Mutating a nanobody against human DDX18

The target is the helicase ATP-binding domain of the human ATP-dependent RNA helicase DDX18.

Target sequence: IRPLLEGRDLLAAAKTGSGKTLAFLIPAVELIVKLRFMPRNGTGVLILSPTRELAMQTFGVLKELMTHHVHTYGLIMGGSNRSAEAQKLGNGINIIVATPGRLLDHMQNTPGFMYKNLQCLVIDEADRILDVGFEEELKQIIKLLPTRRQTMLFSATQTRKVEDLARISLKKEPLY

Starting nanobody, numbered sequentially along the chain: DVQLVESGGGLVQPGGSLRLSCAASGFTIGDAGTGWFRQAPGKEREFIGAILSRSNIAYYEVSEKGRFTISRDNSKNTLYLQMNSLRPEDTAVYYCAAILFESPIRFEFYWGQGTLVTVSS

Folding the sequences together gives this model.
Amino acid sequence: IRPLLEGRDLLAAAKTGSGKTLAFLIPAVELIVKLRFMPRNGTGVLILSPTRELAMQTFGVLKELMTHHVHTYGLIMGGSNRSAEAQKLGNGINIIVATPGRLLDHMQNTPGFMYKNLQCLVIDEADRILDVGFEEELKQIIKLLPTRRQTMLFSATQTRKVEDLARISLKKEPLY
Amino acid sequence: DVQLVESGGGLVQPGGSLRLSCAASGFTIGDAGTGWFRQAPGKEREFIGAILSRSNIAYYEVSEKGRFTISRDNSKNTLYLQMNSLRPEDTAVYYCAAILFESPIRFEFYWGQGTLVTVSS
């Protein structure tokens, strides 16, 4: 498989494993630092995970990467304290790791959540996200996000649903 | 033109060591996030580790358990991978990668062509 070489969207067939987590987290942190995001700028990178467990795992790695940076980062997922999440979103979170359902709720119902400056969307384990039933939430999230962004889509399998998601979430000619 | 060229691969016996080099041109290596990946025959490309831009701190995939060390020499514009205690399972094509920003808001991955490491008696 040939790696992608351009600033266009990334579609990668990747098996589950720790290697891909750093493959998308490093660019995410680099982007926020180089653009000098501040809390008032809101969210610059959004990372979607299929489950609480994967989101927590990804967040743990992100926390280590962010140890020496002043930028804000957060975890947004179902089953957590929604009010605490809403307050943190109102203060500004530069990098978010989230599960789709809770994220969409905040996008629709949390007035201080600033995502208009989004630079990069990561859809991690897209096939699993679709399998657990988040297809409609994903579509609504994509519709609300800025179209001028970089998107990275990671999936272990290329089902018809994943291909459909790629068509609506990625630019016309993504690099593989 | 951005280019990454790996070298230093070859045949080595189990337990041996190799040092791979990745010479960068067209950009200053210290200003980019850079790292190493590998791909064994029939397997997906696997992350080994990386150094963020303007940092000397390397981050590693936990599974390699400290046998590999990534370093960067900015004066030679080169990234290194020191591999010790090599095992047959380490046999793979090793790739260098860089993350460069084409504008303040767009980044791209750049890859070298790879260097083959074979660990066999």

Every structure and binding effect described here is computed rather than measured.

Trial 1 makes two nanobody mutations, Y59L in CDR2 and E108D in CDR3, and the call is that predicted binding is down. In the starting design, Y59 rests against target L65, while E108 lies against target E6 and G7 and hydrogen bonds to the G7 backbone. Both replacements are shorter and may fall short of these partners, but the variant has no reliable pose, and neither mutation can be singled out. The starting design remains the current lead.

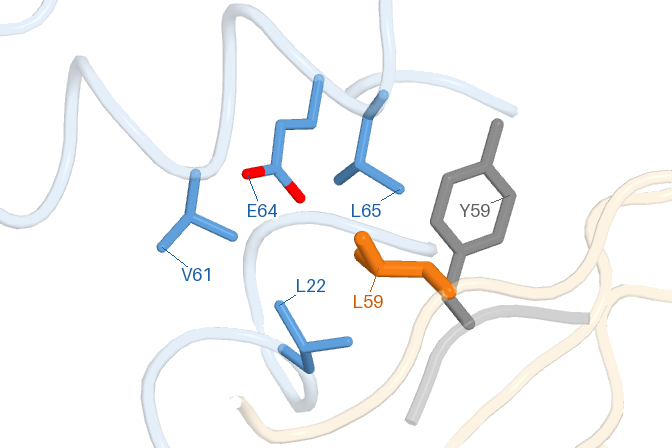
Y59L near target L22, V61, E64 and L65, with the old side chain gray, the new one orange and target residues blue. Only one of the repeated predictions is pictured each time, with dashes for its possible hydrogen bonds; some don't hold up in repeat predictions, and the text doesn't count them.

Trial 2 compares E108N with the current lead, and the computed outcome is probably negative for binding. Asparagine is neutral and shorter than glutamate, so it may miss the backbone of target G7, although the modelled complex is too uncertain to confirm this. The mutation is dropped.

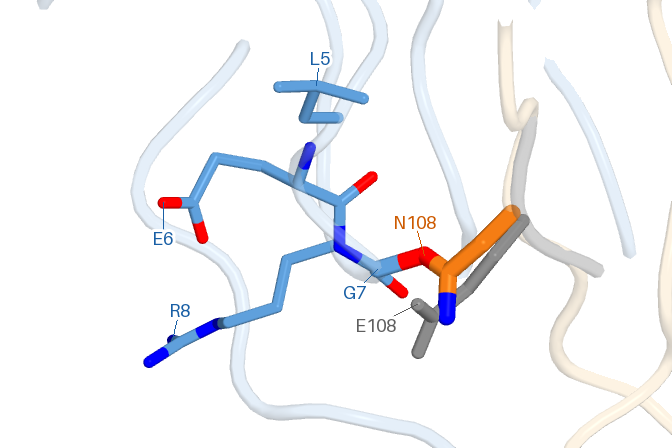
E108N beside target L5, E6, G7 and R8.

In trial 3, the CDR3 variant F107Y is predicted to be probably a worse binder than the current lead. F107 sits among target P27, L31, C120, Q150 and M152, and its backbone hydrogen bonds to Q150. A hydroxyl could be costly to bury in this largely nonpolar pocket, though the tyrosine cannot be placed with confidence. F107 stays.

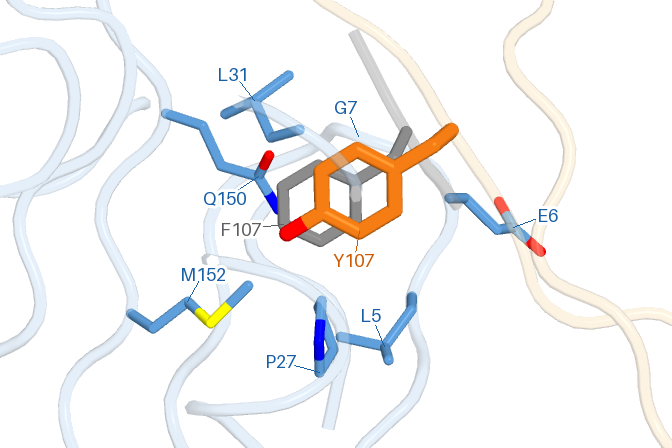
F107Y with target P27, L31, Q150 and M152.

Trial 4 pairs P104R with F107I, both in CDR3, and predicted binding is flat. P104 only grazes target L31 and L35, so it has little contact to lose. Isoleucine may preserve enough hydrophobic character at 107, or arginine may offset a loss there. No dependable pose settles the question, and neither mutation is kept.

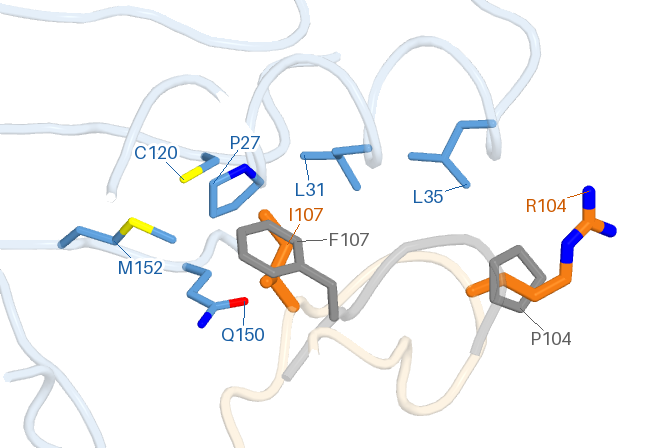
F107I and P104R with target P27, L31, L35, C120, Q150 and M152.

Trial 5 sets Y59D with R106E against the current lead, and the computed effect on binding is negative. Aspartate replaces the ring lying on target L65 with a small charged group, a poor partner for leucine. Glutamate reverses the charge of CDR3 residue R106, which lightly brushes target G7 and Q150. Either could hurt, but the new geometry is unresolved. Both are discarded.

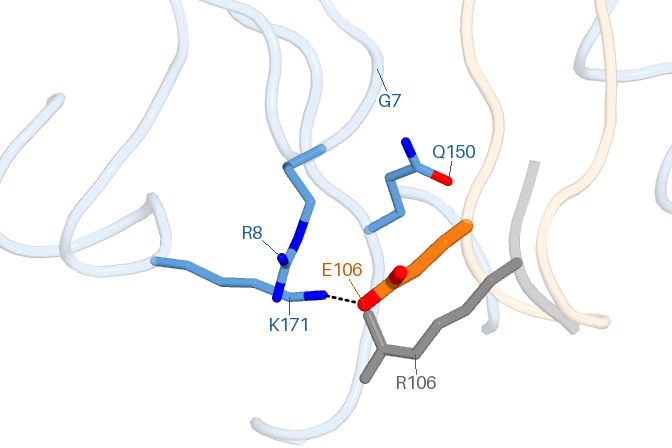
R106E near target G7, R8, Q150 and K171.

In trial 6, the CDR2 variant L52K is expected to bind about as well as the current lead. L52 contacts target I26 and E30. Lysine might trade some nonpolar packing for attraction to E30, but there is no trustworthy pose to show such an exchange. Leucine is retained.

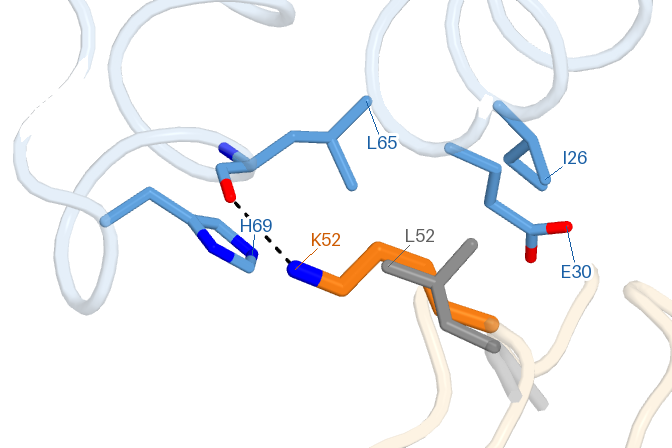
L52K with target I26, E30, L65 and H69.

Trial 7 makes F107S, and the prediction is that binding goes down. Serine is small and polar, so it presumably cannot replace the ring's packing among target P27, L31 and M152. Where this variant sits on the target is uncertain, and it is set aside.

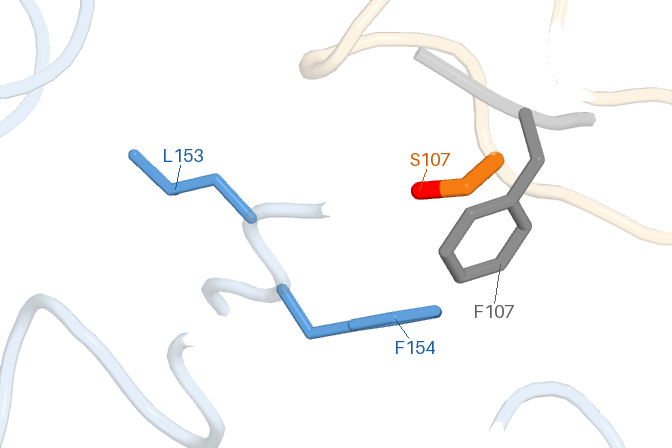
F107S with target L153 and F154, the old binder superimposed on the new pose.

Trial 8 compares E108Y with the current lead, and the computed outcome is positive for binding. Glutamate touches target E6 and G7 and hydrogen bonds to the G7 backbone, whereas tyrosine gives up that bond and lies against L5 and E6. The likely benefit is a broad ring against leucine, perhaps helped by removing a negative charge beside E6. Charge removal alone seems insufficient, since neutral asparagine probably lowers predicted binding. The E108Y variant becomes the current lead.

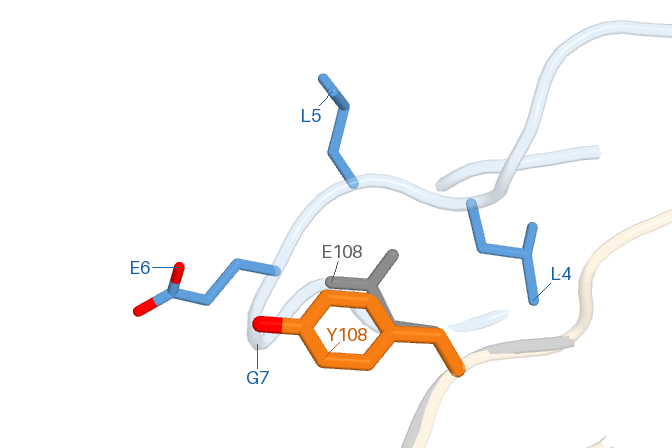
E108Y beside target L4, L5, E6 and G7.

In trial 9, the variant carrying G33A in CDR1 and F109W in CDR3 is predicted to be a far better binder than the current lead. G33 hardly reaches target E30, while alanine, with its added methyl, packs against it. F109 contacts target L4 and P27. Tryptophan keeps the P27 contact and hydrogen bonds to the backbone of target A23, something its indole NH allows and a phenyl ring cannot do. Framework residue F47 also exchanges target G19 for A23. Closer packing and the new bond plausibly both help, but their shares cannot be separated. Both mutations are carried forward.

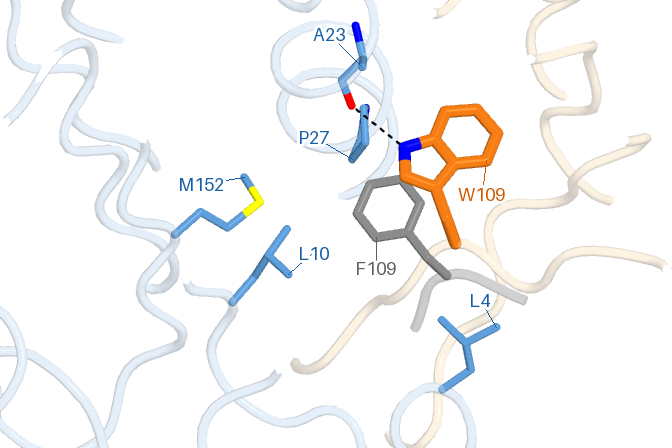
F109W among target L4, L10, A23, P27 and M152.

Trial 10 combines F101Q and R106D in CDR3, and predicted binding is sharply down. F101 spans target E30, L31 and K34, a helical surface that a polar amide may cover less well than a ring. In the current lead, R106 hydrogen bonds to the backbone of target G7, despite the like charge of target K171 nearby. Both interactions are at risk, but no reliable pose shows their fate. The pair is rejected.

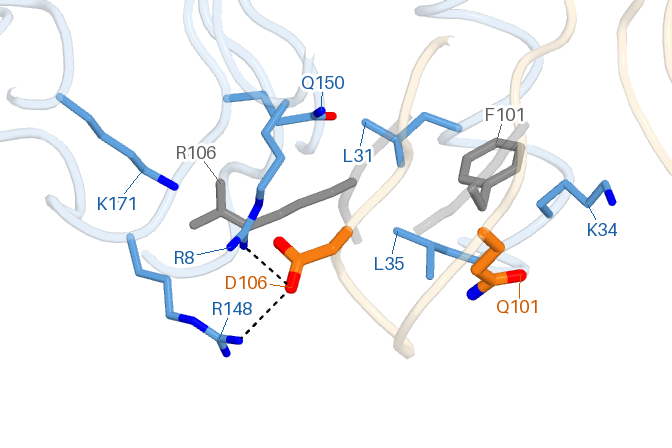
R106D and F101Q with target R8, L31, K34, L35, R148, Q150 and K171.

Trial 11 tests E102P in CDR3 against the current lead, with a negative computed outcome for binding. Glutamate only skims target L5 and G7, and proline only skims Y176, so direct contacts explain little. Elsewhere, despite some new contacts, F107 loses target C120, Y108 loses target L5, and W109 loses its bond to target A23. Proline restricts the backbone and may unsettle the loop that presents these aromatic residues. E102 stays.

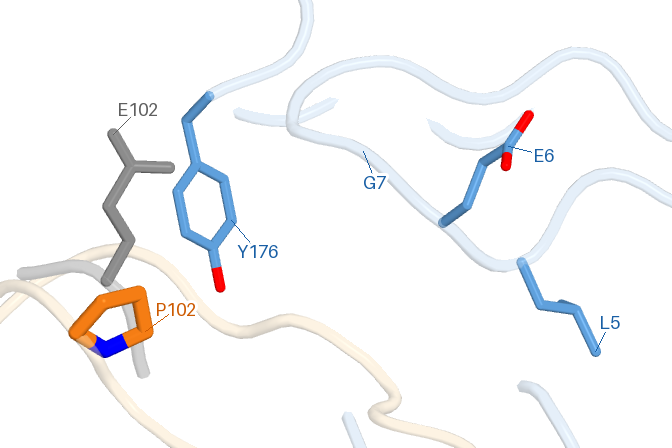
E102P with target L5, E6, G7 and Y176.

In trial 12, the variant with P104D and R106G is modelled as a worse binder than the current lead. Unlike the loosely engaged proline, D104 forms a salt bridge with target R148 and a backbone hydrogen bond to target R8. G106, however, loses the bond to target G7. The pose shifts, and although other hydrogen bonds appear, I99 leaves target I26, F101 leaves target E30, and S53 loses its backbone bond to E30. The new polar contacts apparently do not repay these losses, and neither mutation is kept.

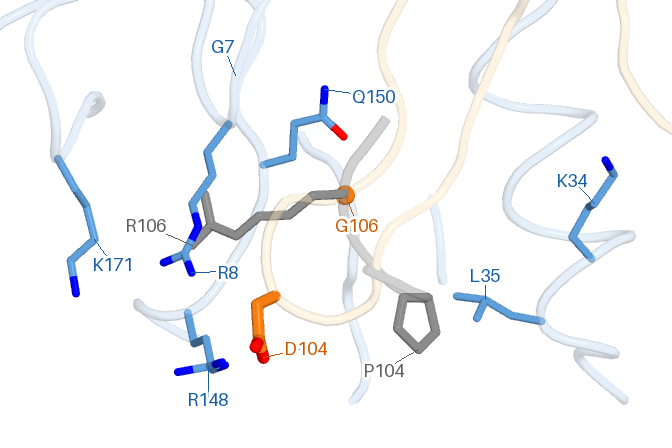
R106G and P104D with target G7, R8, R148, Q150 and K171.

Trial 13 makes R106D alone, and the call is that predicted binding falls steeply. An acid might seem a better neighbor for target K171, but aspartate cannot donate arginine's hydrogen bond to target G7, and it makes only glancing contact with Q150 and P174. The nanobody shifts, gaining contacts through its N-terminus while F47, F101 and F107 lose target A23, E30 and L31, respectively. Arginine may therefore help hold the binder in position. R106D is discarded, and because it produces a large loss by itself, trial 10 says little about F101Q.

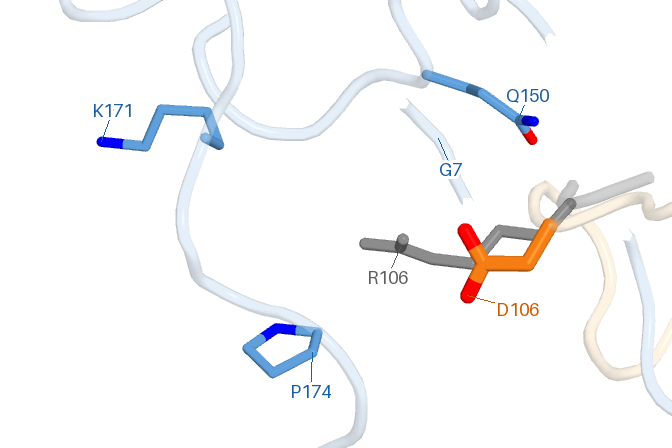
R106D near target G7, Q150, K171 and P174.

Trial 14 weighs F107L against the current lead, and the computed result is negative for binding. Leucine keeps target P27 and L31 and the backbone bond to Q150, and adds E30, but it no longer packs against C120, Q150 or M152. It appears to fill only one side of the pocket. Isoleucine's level result in trial 4 comes with P104R and an earlier lead, so the two are not directly comparable. F107 is retained.

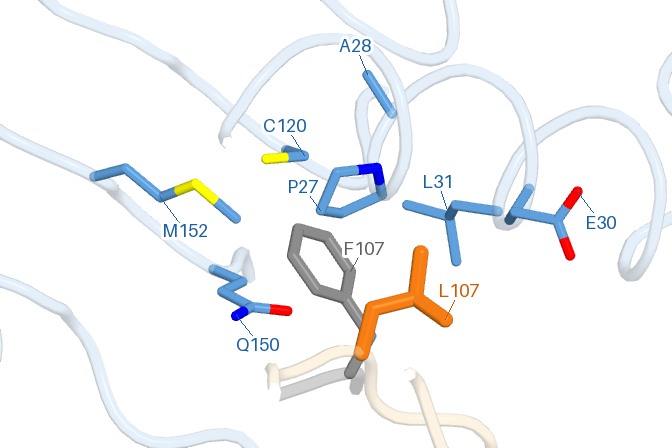
F107L among target P27, E30, L31, C120, Q150 and M152.

In trial 15, the CDR3 variant I105S is predicted to be a slightly better binder than the current lead. Both side chains touch target L35, suggesting that this contact does not need a bulky hydrophobic group. Framework residue Q113 gains target I1, while Y108 loses target L5. These changes do not clearly explain the small gain. I105S joins the current lead.

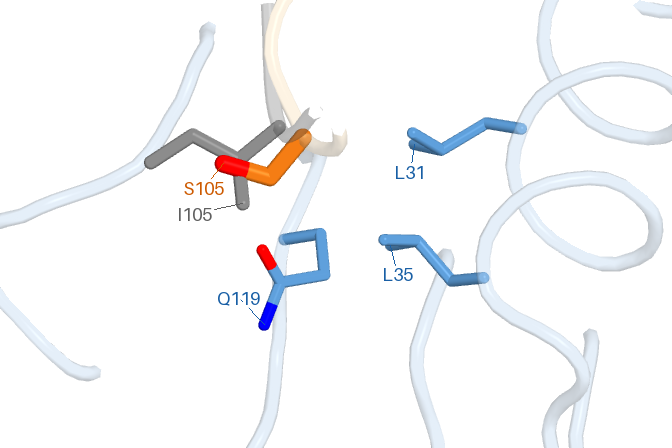
I105S with target L31, L35 and Q119.

Trial 16 makes Y59L alone, and predicted binding is slightly down. Tyrosine lies against target L22 and L65, and leucine keeps both while adding I26. Other contacts appear too, including a salt bridge from E44 to target K20. However, S53 loses its backbone bond to target E30, and E61 loses its packing and hydrogen bond with target L22. Those losses may narrowly outweigh the gains, and Y59 stays.

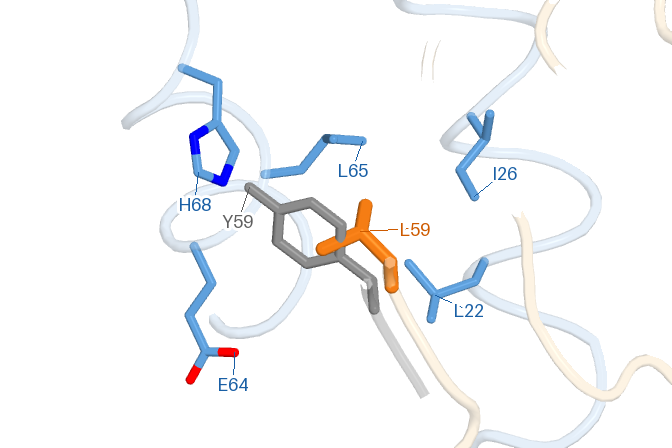
Y59L with target L22, I26, E64, L65 and H68.

The best design overall is the one from trial 15, carrying G33A, I105S, E108Y and F109W. It is predicted to bind far better than the starting nanobody, and its interface is modelled with moderate confidence.

Final sequence: DVQLVESGGGLVQPGGSLRLSCAASGFTIGDAATGWFRQAPGKEREFIGAILSRSNIAYYEVSEKGRFTISRDNSKNTLYLQMNSLRPEDTAVYYCAAILFESPSRFYWYWGQGTLVTVSS

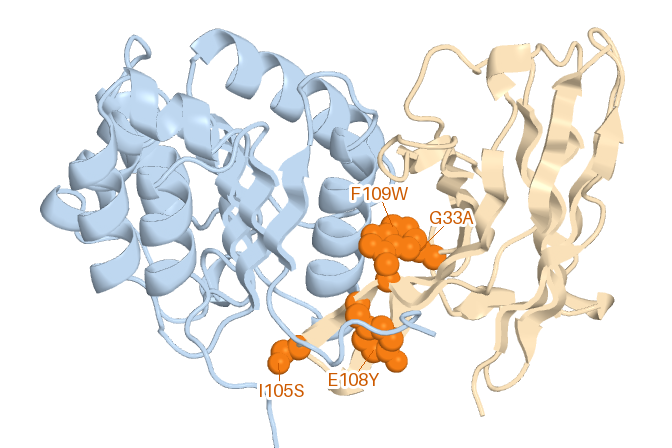
The final complex, with the target pale blue, the binder pale orange and side chains that differ from the start as orange spheres.

The predictions favor a binder that covers the target's helical surface from L22 to L35 with mostly nonpolar side chains. Binder F47, L52, Y59, I99 and F101 supply much of that cover, while S53 and E61 add hydrogen bonds. In CDR3, they favor phenylalanine at 107 to reach target C120 and M152, tyrosine at 108 against the target's N-terminal loop, and arginine at 106 beside target G7. The largest predicted gain comes from a pair: tryptophan at 109, bonded to the backbone of target A23, together with alanine at 33 against target E30. Serine at 105 is a slight preference.

The predictions disfavor aspartate at binder position 106 most strongly. They also argue against proline at 102, serine or leucine at 107, probably tyrosine at 107 and asparagine at 108, and, mildly, leucine at 59. In these models, a new contact tends not to pay when established packing and hydrogen bonds are lost across the rest of the interface.